# Mutating a nanobody against Coenzyme PQQ synthesis D

The target is Coenzyme PQQ synthesis D from *Caldicellulosiruptor*: MFKKNEFINVRQETEEEYIFFNTKTGETFLLNDIGYIIFECALKSMSMSDLVKNVCQKTNDDIEVANKTIENFIKILLEKNILIQGDTKE

The starting nanobody, numbered sequentially: QVQLQESGGGLVQAGGSLRLSCAASGTIDSIIKMGWYRQAPGKERELVAGIKSDGRTYYADSVKSRFTISRDNAKNTVYLQMNSLKPEDTAVYYCAADSNKYDPLPYWGQGTQVTVSS

Co-folded model of the target and the binder:
Amino acid sequence: MFKKNEFINVRQETEEEYIFFNTKTGETFLLNDIGYIIFECALKSMSMSDLVKNVCQKTNDDIEVANKTIENFIKILLEKNILIQGDTKE
Amino acid sequence: QVQLQESGGGLVQAGGSLRLSCAASGTIDSIIKMGWYRQAPGKERELVAGIKSDGRTYYADSVKSRFTISRDNAKNTVYLQMNSLKPEDTAVYYCAADSNKYDPLPYWGQGTQVTVSS
Repeated sequence: MFKKNEFINVRQETEEEYIFFNTKTGETFLLNDIGYIIFECALKSMSMSDLVKNVCQKTNDDIEVANKTIENFIKILLEKNILIQGDTKE
Repeated sequence: QVQLQESGGGLVQAGGSLRLSCAASGTIDSIIKMGWYRQAPGKERELVAGIKSDGRTYYADSVKSRFTISRDNAKNTVYLQMNSLKPEDTAVYYCAADSNKYDPLPYWGQGTQVTVSS
């Protein structure tokens, strides 16, 4: 469903913090462990509903509580060119 | 909805000291840790120090023993005491706050400049 932008380098700074660096633009982003889980699930999931389920399984969160936050964060990752839509032509 | 305001930066001679402050406001009950990061020109932003809500602290190796992070819960303020400053410590220092897992984006302050002259 989603792919990582090939120009994004990811470095784990601590157990809970990940630096995402865009080698093309020089932009720096910091994701916490929850943000990184969302990012990883986005690369593996076939649909948005699967993505939300997979994140909540890893975080032990209620889907109803987390769904909107996860969806909004995916939109931010797309806007920042961290994620690229992979296989959607709509 | 957390706002962070840094202060305490400035120009200091090598070997000197500075104390940075980061005051948090807004929905501060959601904060699970706070920390300091720094970014020198042309370099990536890097961890300096952090403090978790349970009081545990952690430091980058390059600043350990010279810098101390602490928190004043009554003022919702985190401090970075920087001793034995070196020119290599010159950077913009940013305060960051991480909230609970339902808000995965950390909050950032605007940064405060620290300049250490030789």

All structures and binding outcomes here are computed predictions, not measurements.

## 1. Tyr58→Gly and Asp103→Asn

The binder's Tyr58, in CDR2, grazes target Thr14 and Glu17, while Asp103, in CDR3, brushes target Asn32 and Thr69. Together the mutations are predicted to be deleterious. The mutant finds no reliable pose, so neither can be singled out, and the starting design remains the parent.

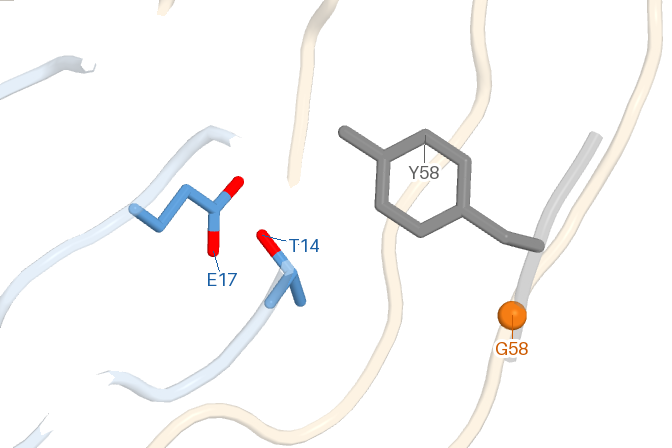
Tyr58→Gly near target Thr14 and Glu17, with the old side chain gray, the new one orange and target residues blue. Each close-up shows one of several predicted models, with close polar atoms joined by dashes; the discussion ignores those that don't recur across predictions.

## 2. Pro106→Tyr

Pro106, in CDR3, rests against target Leu30. Predicted binding is much stronger with tyrosine, and this mutant becomes the parent.

Tyr106 lies across target Leu30, Leu31 and Asn32, hydrogen-bonds to Glu17 and pairs its backbone with Leu30. Binder Pro104 also gains a backbone-to-backbone bond with target Asn32. Proline lacks an amide hydrogen, so replacing it probably lets CDR3 pair with this strand, while the ring adds packing.

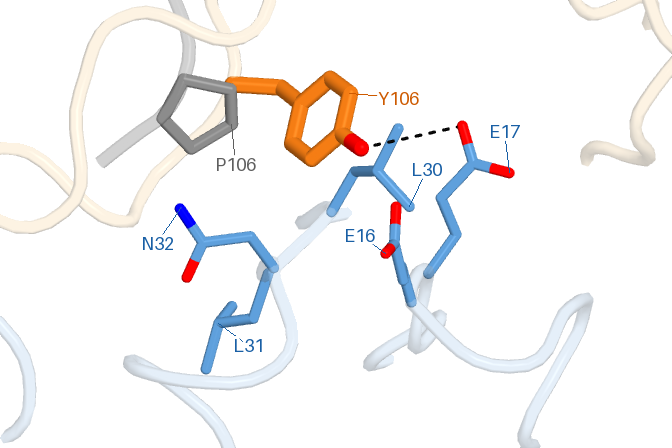
Pro106→Tyr with target Glu16, Glu17, Leu30, Leu31 and Asn32.

## 3. Ile31→Val and Lys101→Arg

Binder Ile31, in CDR1, has no lasting target contact. Lys101, in CDR3, leans on target Ile34 and forms a salt bridge with Asp61. The pair is predicted to improve binding, and both carry forward.

Val31 stays off the interface. Arg101 keeps Ile34 but trades the salt bridge for a backbone hydrogen bond to target Asn32. That may anchor the loop better, though neither mutation is tested alone.

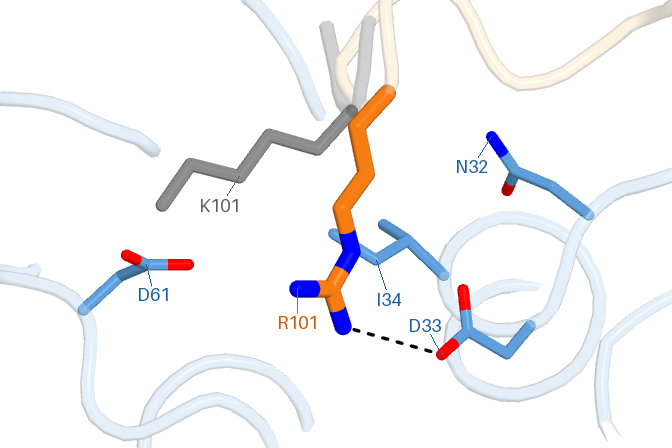
Lys101→Arg with target Asn32, Asp33, Ile34 and Asp61.

## 4. Asp98→Leu and Asp103→Arg

In CDR3, Asp98 packs against and hydrogen-bonds to target Asn32, which Asp103 only skims. The mutations are predicted to be neutral, so the parent stays. Leu98 keeps the packing without the bond, and Arg103 makes no persistent contact. Either both positions are tolerant or the effects cancel.

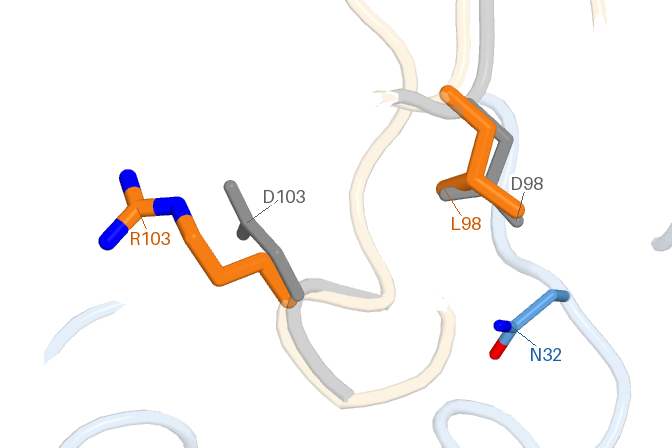
Asp98→Leu and Asp103→Arg beside target Asn32.

## 5. Ile28→Gly

Binder Ile28, in CDR1, makes no regular contact with the target. Predicted binding is essentially unchanged, and the parent is kept. Glycine makes none either, suggesting that this side chain matters little to the interface.

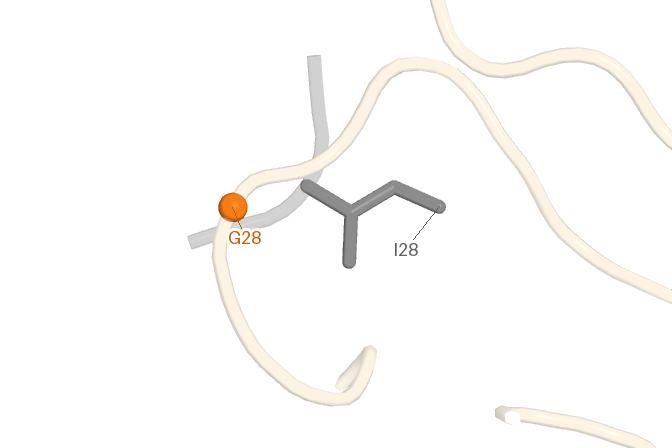
Ile28→Gly, with no target residue close enough to draw.

## 6. Tyr58→Pro and Arg101→His

In this parent, Tyr58 sits against target Thr14 and Glu17 and hydrogen-bonds to the latter. Arg101 touches target Ile34 and makes a backbone bond to Asn32. The mutant is predicted to destabilize the complex and is dropped.

Pro58 loses hold of the target, while His101 keeps the Asn32 bond but not Ile34. Either shorter side chain could account for the loss.

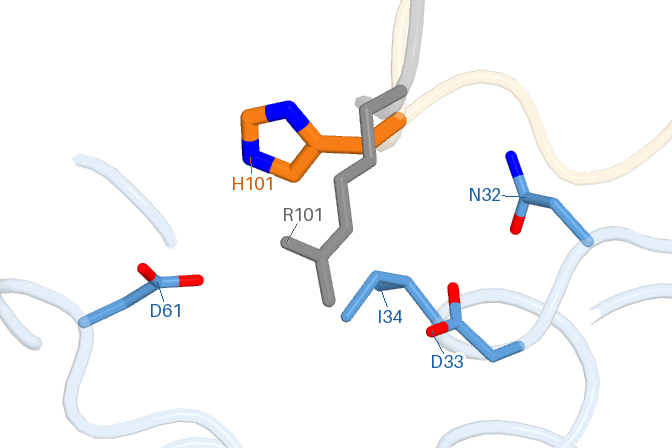
Arg101→His with target Asn32, Asp33, Ile34 and Asp61.

## 7. Lys33→Asn and Arg101→Ile

Binder Lys33, in CDR1, forms a salt bridge with target Glu16 and touches Glu17, while Arg101 meets target Asn32 and Ile34. Predicted binding is far weaker, and the parent stands.

Neither replacement holds a contact, and binder Asp98 lets go of target Asn32. Removing long, positive side chains from this acidic surface is a plausible cause.

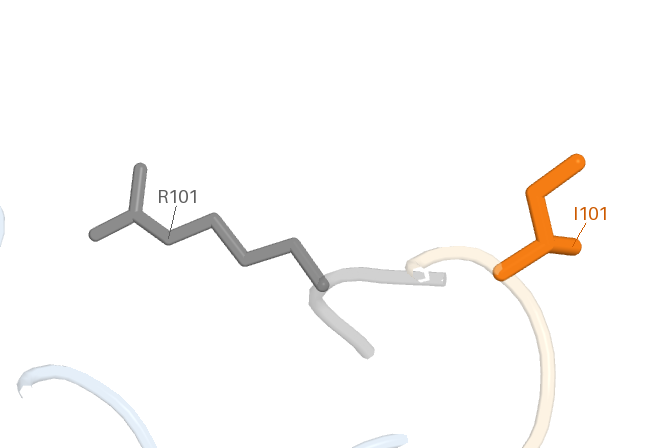
Arg101→Ile, with the old binder laid onto the new pose and no target residue close enough to draw.

## 8. Pro104→Leu and Tyr106→Ile

Pro104 nestles against the target's helical residues Ile34, Gly35 and Phe73, and Tyr106 covers target Leu30 through Asn32. These mutations are predicted to impair binding severely and are not kept.

Both backbone bonds survive, and Leu104 has the same partners as proline, but Ile106 misses target Leu31. So small a contact change hardly explains the drop. Proline's rigidity or tyrosine's broad ring may matter.

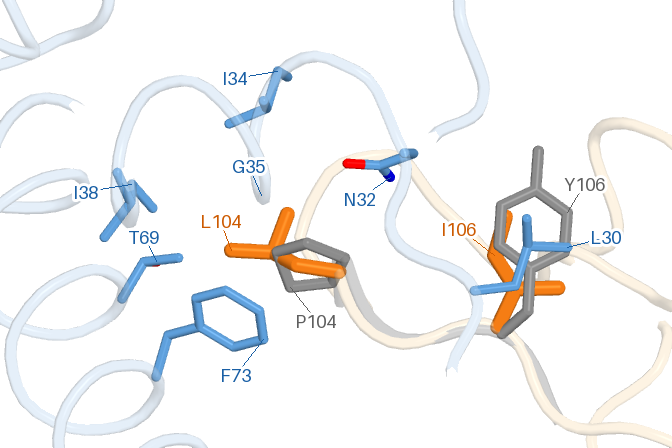
Pro104→Leu and Tyr106→Ile with target Leu30, Asn32, Ile34, Gly35 and Phe73 among the residues drawn.

## 9. Tyr102→Leu

Tyr102, in CDR3, lightly touches target Asp61 and Thr69. The swap is predicted to be neutral, leaving the parent in place. Leu102 finds hydrophobic partners in target Ile63 and Val65, but binder Leu47 and Asp98 lose packing, which perhaps offsets the gain.

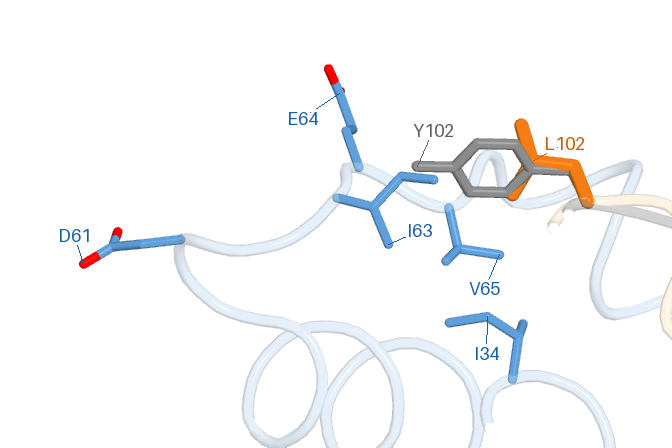
Tyr102→Leu with target Ile34, Asp61, Ile63, Glu64 and Val65.

## 10. Asp98→Trp and Tyr106→Arg

Asp98 hydrogen-bonds to target Asn32, and Tyr106 lies along the strand leading to it. The combination is predicted to be strongly deleterious and is discarded. No dependable pose emerges. Tryptophan may crowd the site, or arginine may be a poor fit over the target's leucines.

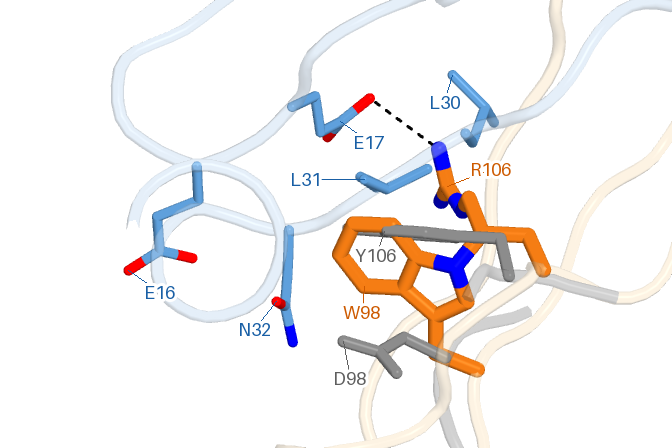
Asp98→Trp and Tyr106→Arg with target Glu16, Glu17, Leu30, Leu31 and Asn32.

## 11. Ala96→Leu and Leu105→Lys

At the base of CDR3, Ala96 just reaches target Leu30. Further along, Leu105 packs against target Phe29 and Leu31. The mutant is predicted to destabilize the complex greatly, so the parent stays.

Leu96 presses on Leu30, and Lys105 shifts to target Phe73. Binder Asp98 and Arg101 lose their packing. A charge in this greasy patch is a likely problem, although bulk at 96 could also displace the loop.

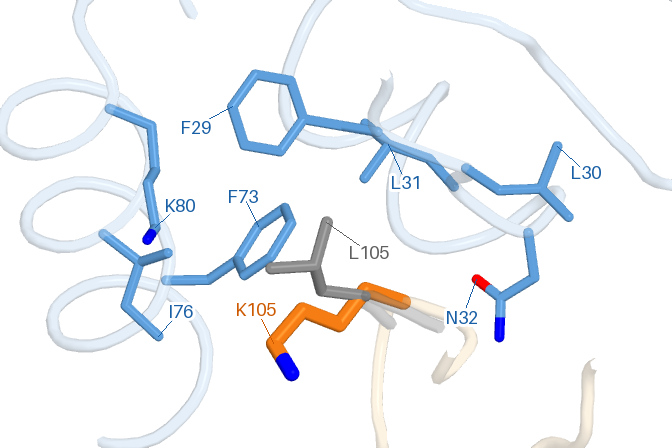
Leu105→Lys with target residues including Phe29, Leu31, Phe73, Ile76 and Lys80.

## 12. Asp98→Tyr

Here only Asp98, which packs and hydrogen-bonds with target Asn32, changes. Predicted binding is weaker, and aspartate stays. Tyr98 retains both interactions, so the contacts offer no explanation. The ring may simply be too large.

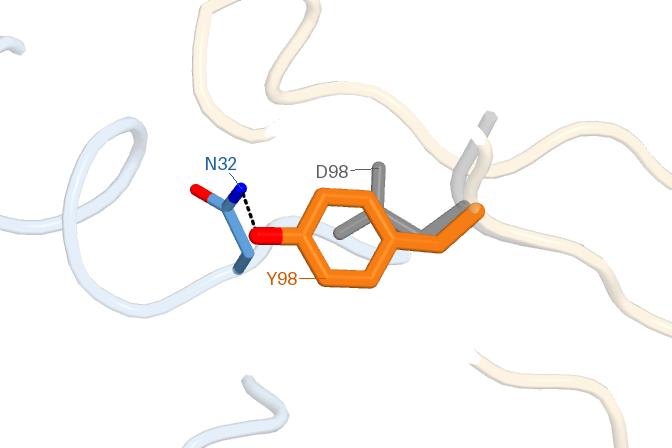
Asp98→Tyr beside target Asn32.

## 13. Leu105→Tyr and Tyr106→Asp

These binder neighbors together cover target Phe29 through Asn32. Replacing them is predicted to impair binding sharply, and neither mutation is kept.

Tyr105 only grazes target Leu30 and Lys80. Asp106 still touches Leu30 but loses the backbone pairing. The loop seems to loosen from the strand, and an acid is probably unwelcome near target Glu17.

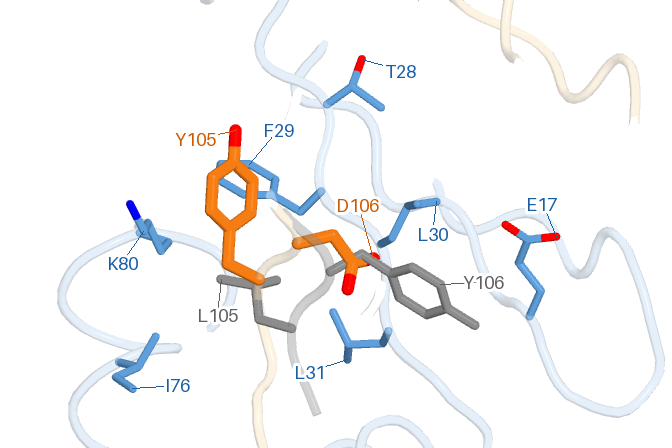
Leu105→Tyr and Tyr106→Asp with target residues including Glu17, Phe29, Leu30, Leu31 and Lys80.

## 14. Asp103→Asn and Tyr106→Arg

Asp103 brushes target Asn32, while Tyr106 packs along Leu30 through Asn32. Predicted binding is much weaker, and the parent is unchanged. No credible pose appears, as with each mutation's earlier pairing. Tyr106's extensive contacts make its loss the likelier cause, but Asn103 cannot be cleared.

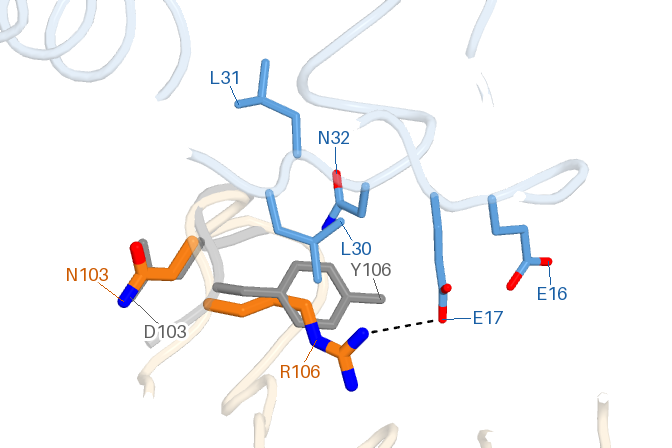
Asp103→Asn and Tyr106→Arg with target Glu16, Glu17, Leu30, Leu31 and Asn32.

## 15. Arg56→Ser and Asp98→Leu

Binder Arg56, in CDR2, has no sustained target contact, and Asp98 hydrogen-bonds to target Asn32. This pair is predicted to be beneficial and becomes the parent.

Ser56 stays clear of the target, and Leu98 packs on Asn32 without the bond. The contacts do not explain the gain. Shedding an acid near an acidic surface might help, but Leu98 with Arg103 was neutral, so the credit remains uncertain.

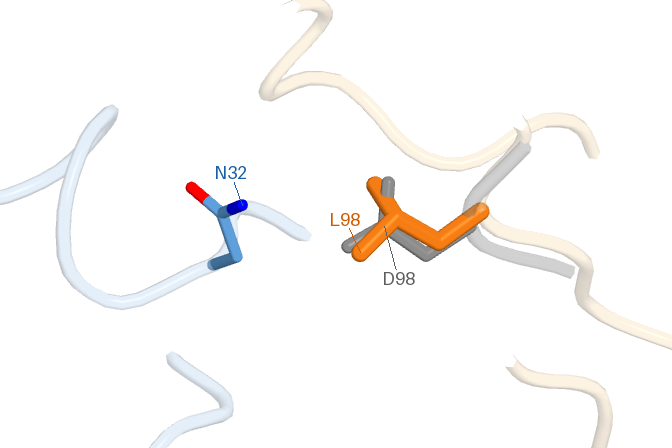
Asp98→Leu beside target Asn32.

## 16. Ala96→Asp and Pro104→Glu

Ala96 sits at the edge of target Leu30. Pro104 bonds to the backbone of target Asn32 and packs against Ile34, Gly35 and Phe73. The mutant is predicted to be highly deleterious, and the parent is retained.

Asp96 touches Leu30 but lands near the like charge of target Glu17. Glu104 loses the backbone bond and merely skims target Phe73 and Ile76. Repulsion and lost hydrophobic packing probably both contribute.

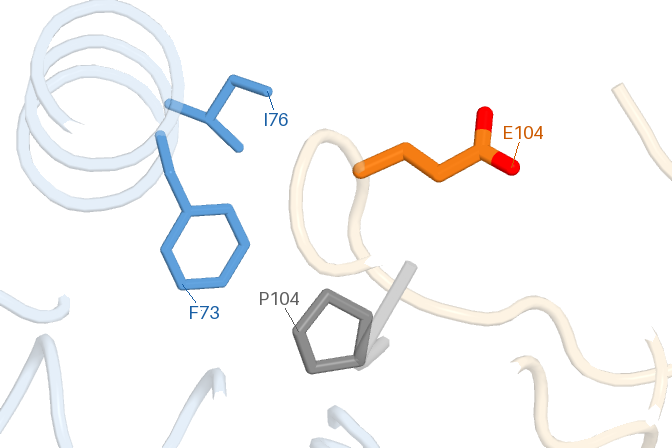
Pro104→Glu near target Phe73 and Ile76, with the old binder laid onto the new pose.

## What the target wants

The best design is mutant 15: QVQLQESGGGLVQAGGSLRLSCAASGTIDSVIKMGWYRQAPGKERELVAGIKSDGSTYYADSVKSRFTISRDNAKNTVYLQMNSLKPEDTAVYYCAALSNRYDPLYYWGQGTQVTVSS

It carries Ile31→Val, Arg56→Ser, Asp98→Leu, Lys101→Arg and Pro106→Tyr. Its modelled interface is confident, and predicted binding is far stronger than at the start.

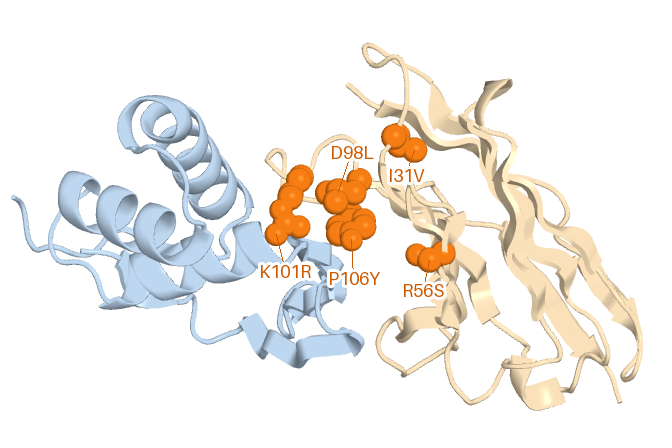
The final complex, with the target pale blue, the binder pale orange and the mutated side chains as orange spheres.

The predictions favor a CDR3 that pairs its backbone with the target strand at Leu30 and Asn32. Binder Tyr106 has the clearest support, offering a broad ring and a hydrogen bond to target Glu17. Beside it, Leu105 and Pro104 supply nonpolar packing against the strand and helices, and Leu98 rests on target Asn32.

Around this core, long positive side chains suit the target's acids: binder Lys33 and Lys52 meet Glu16, and Arg101 meets Asp33. Binder Tyr37 and Tyr58 hydrogen-bond to target Glu17. The framework's Glu44, Arg45, Leu47 and Trp108 complete the interface, though they are never varied.

The predictions argue against charges at binder positions 104 to 106, enlarging Ala96, aromatics at 98, and shortening Lys33, Tyr58 or Arg101. Most of those warnings come from paired mutations, so they are less certain for any single position.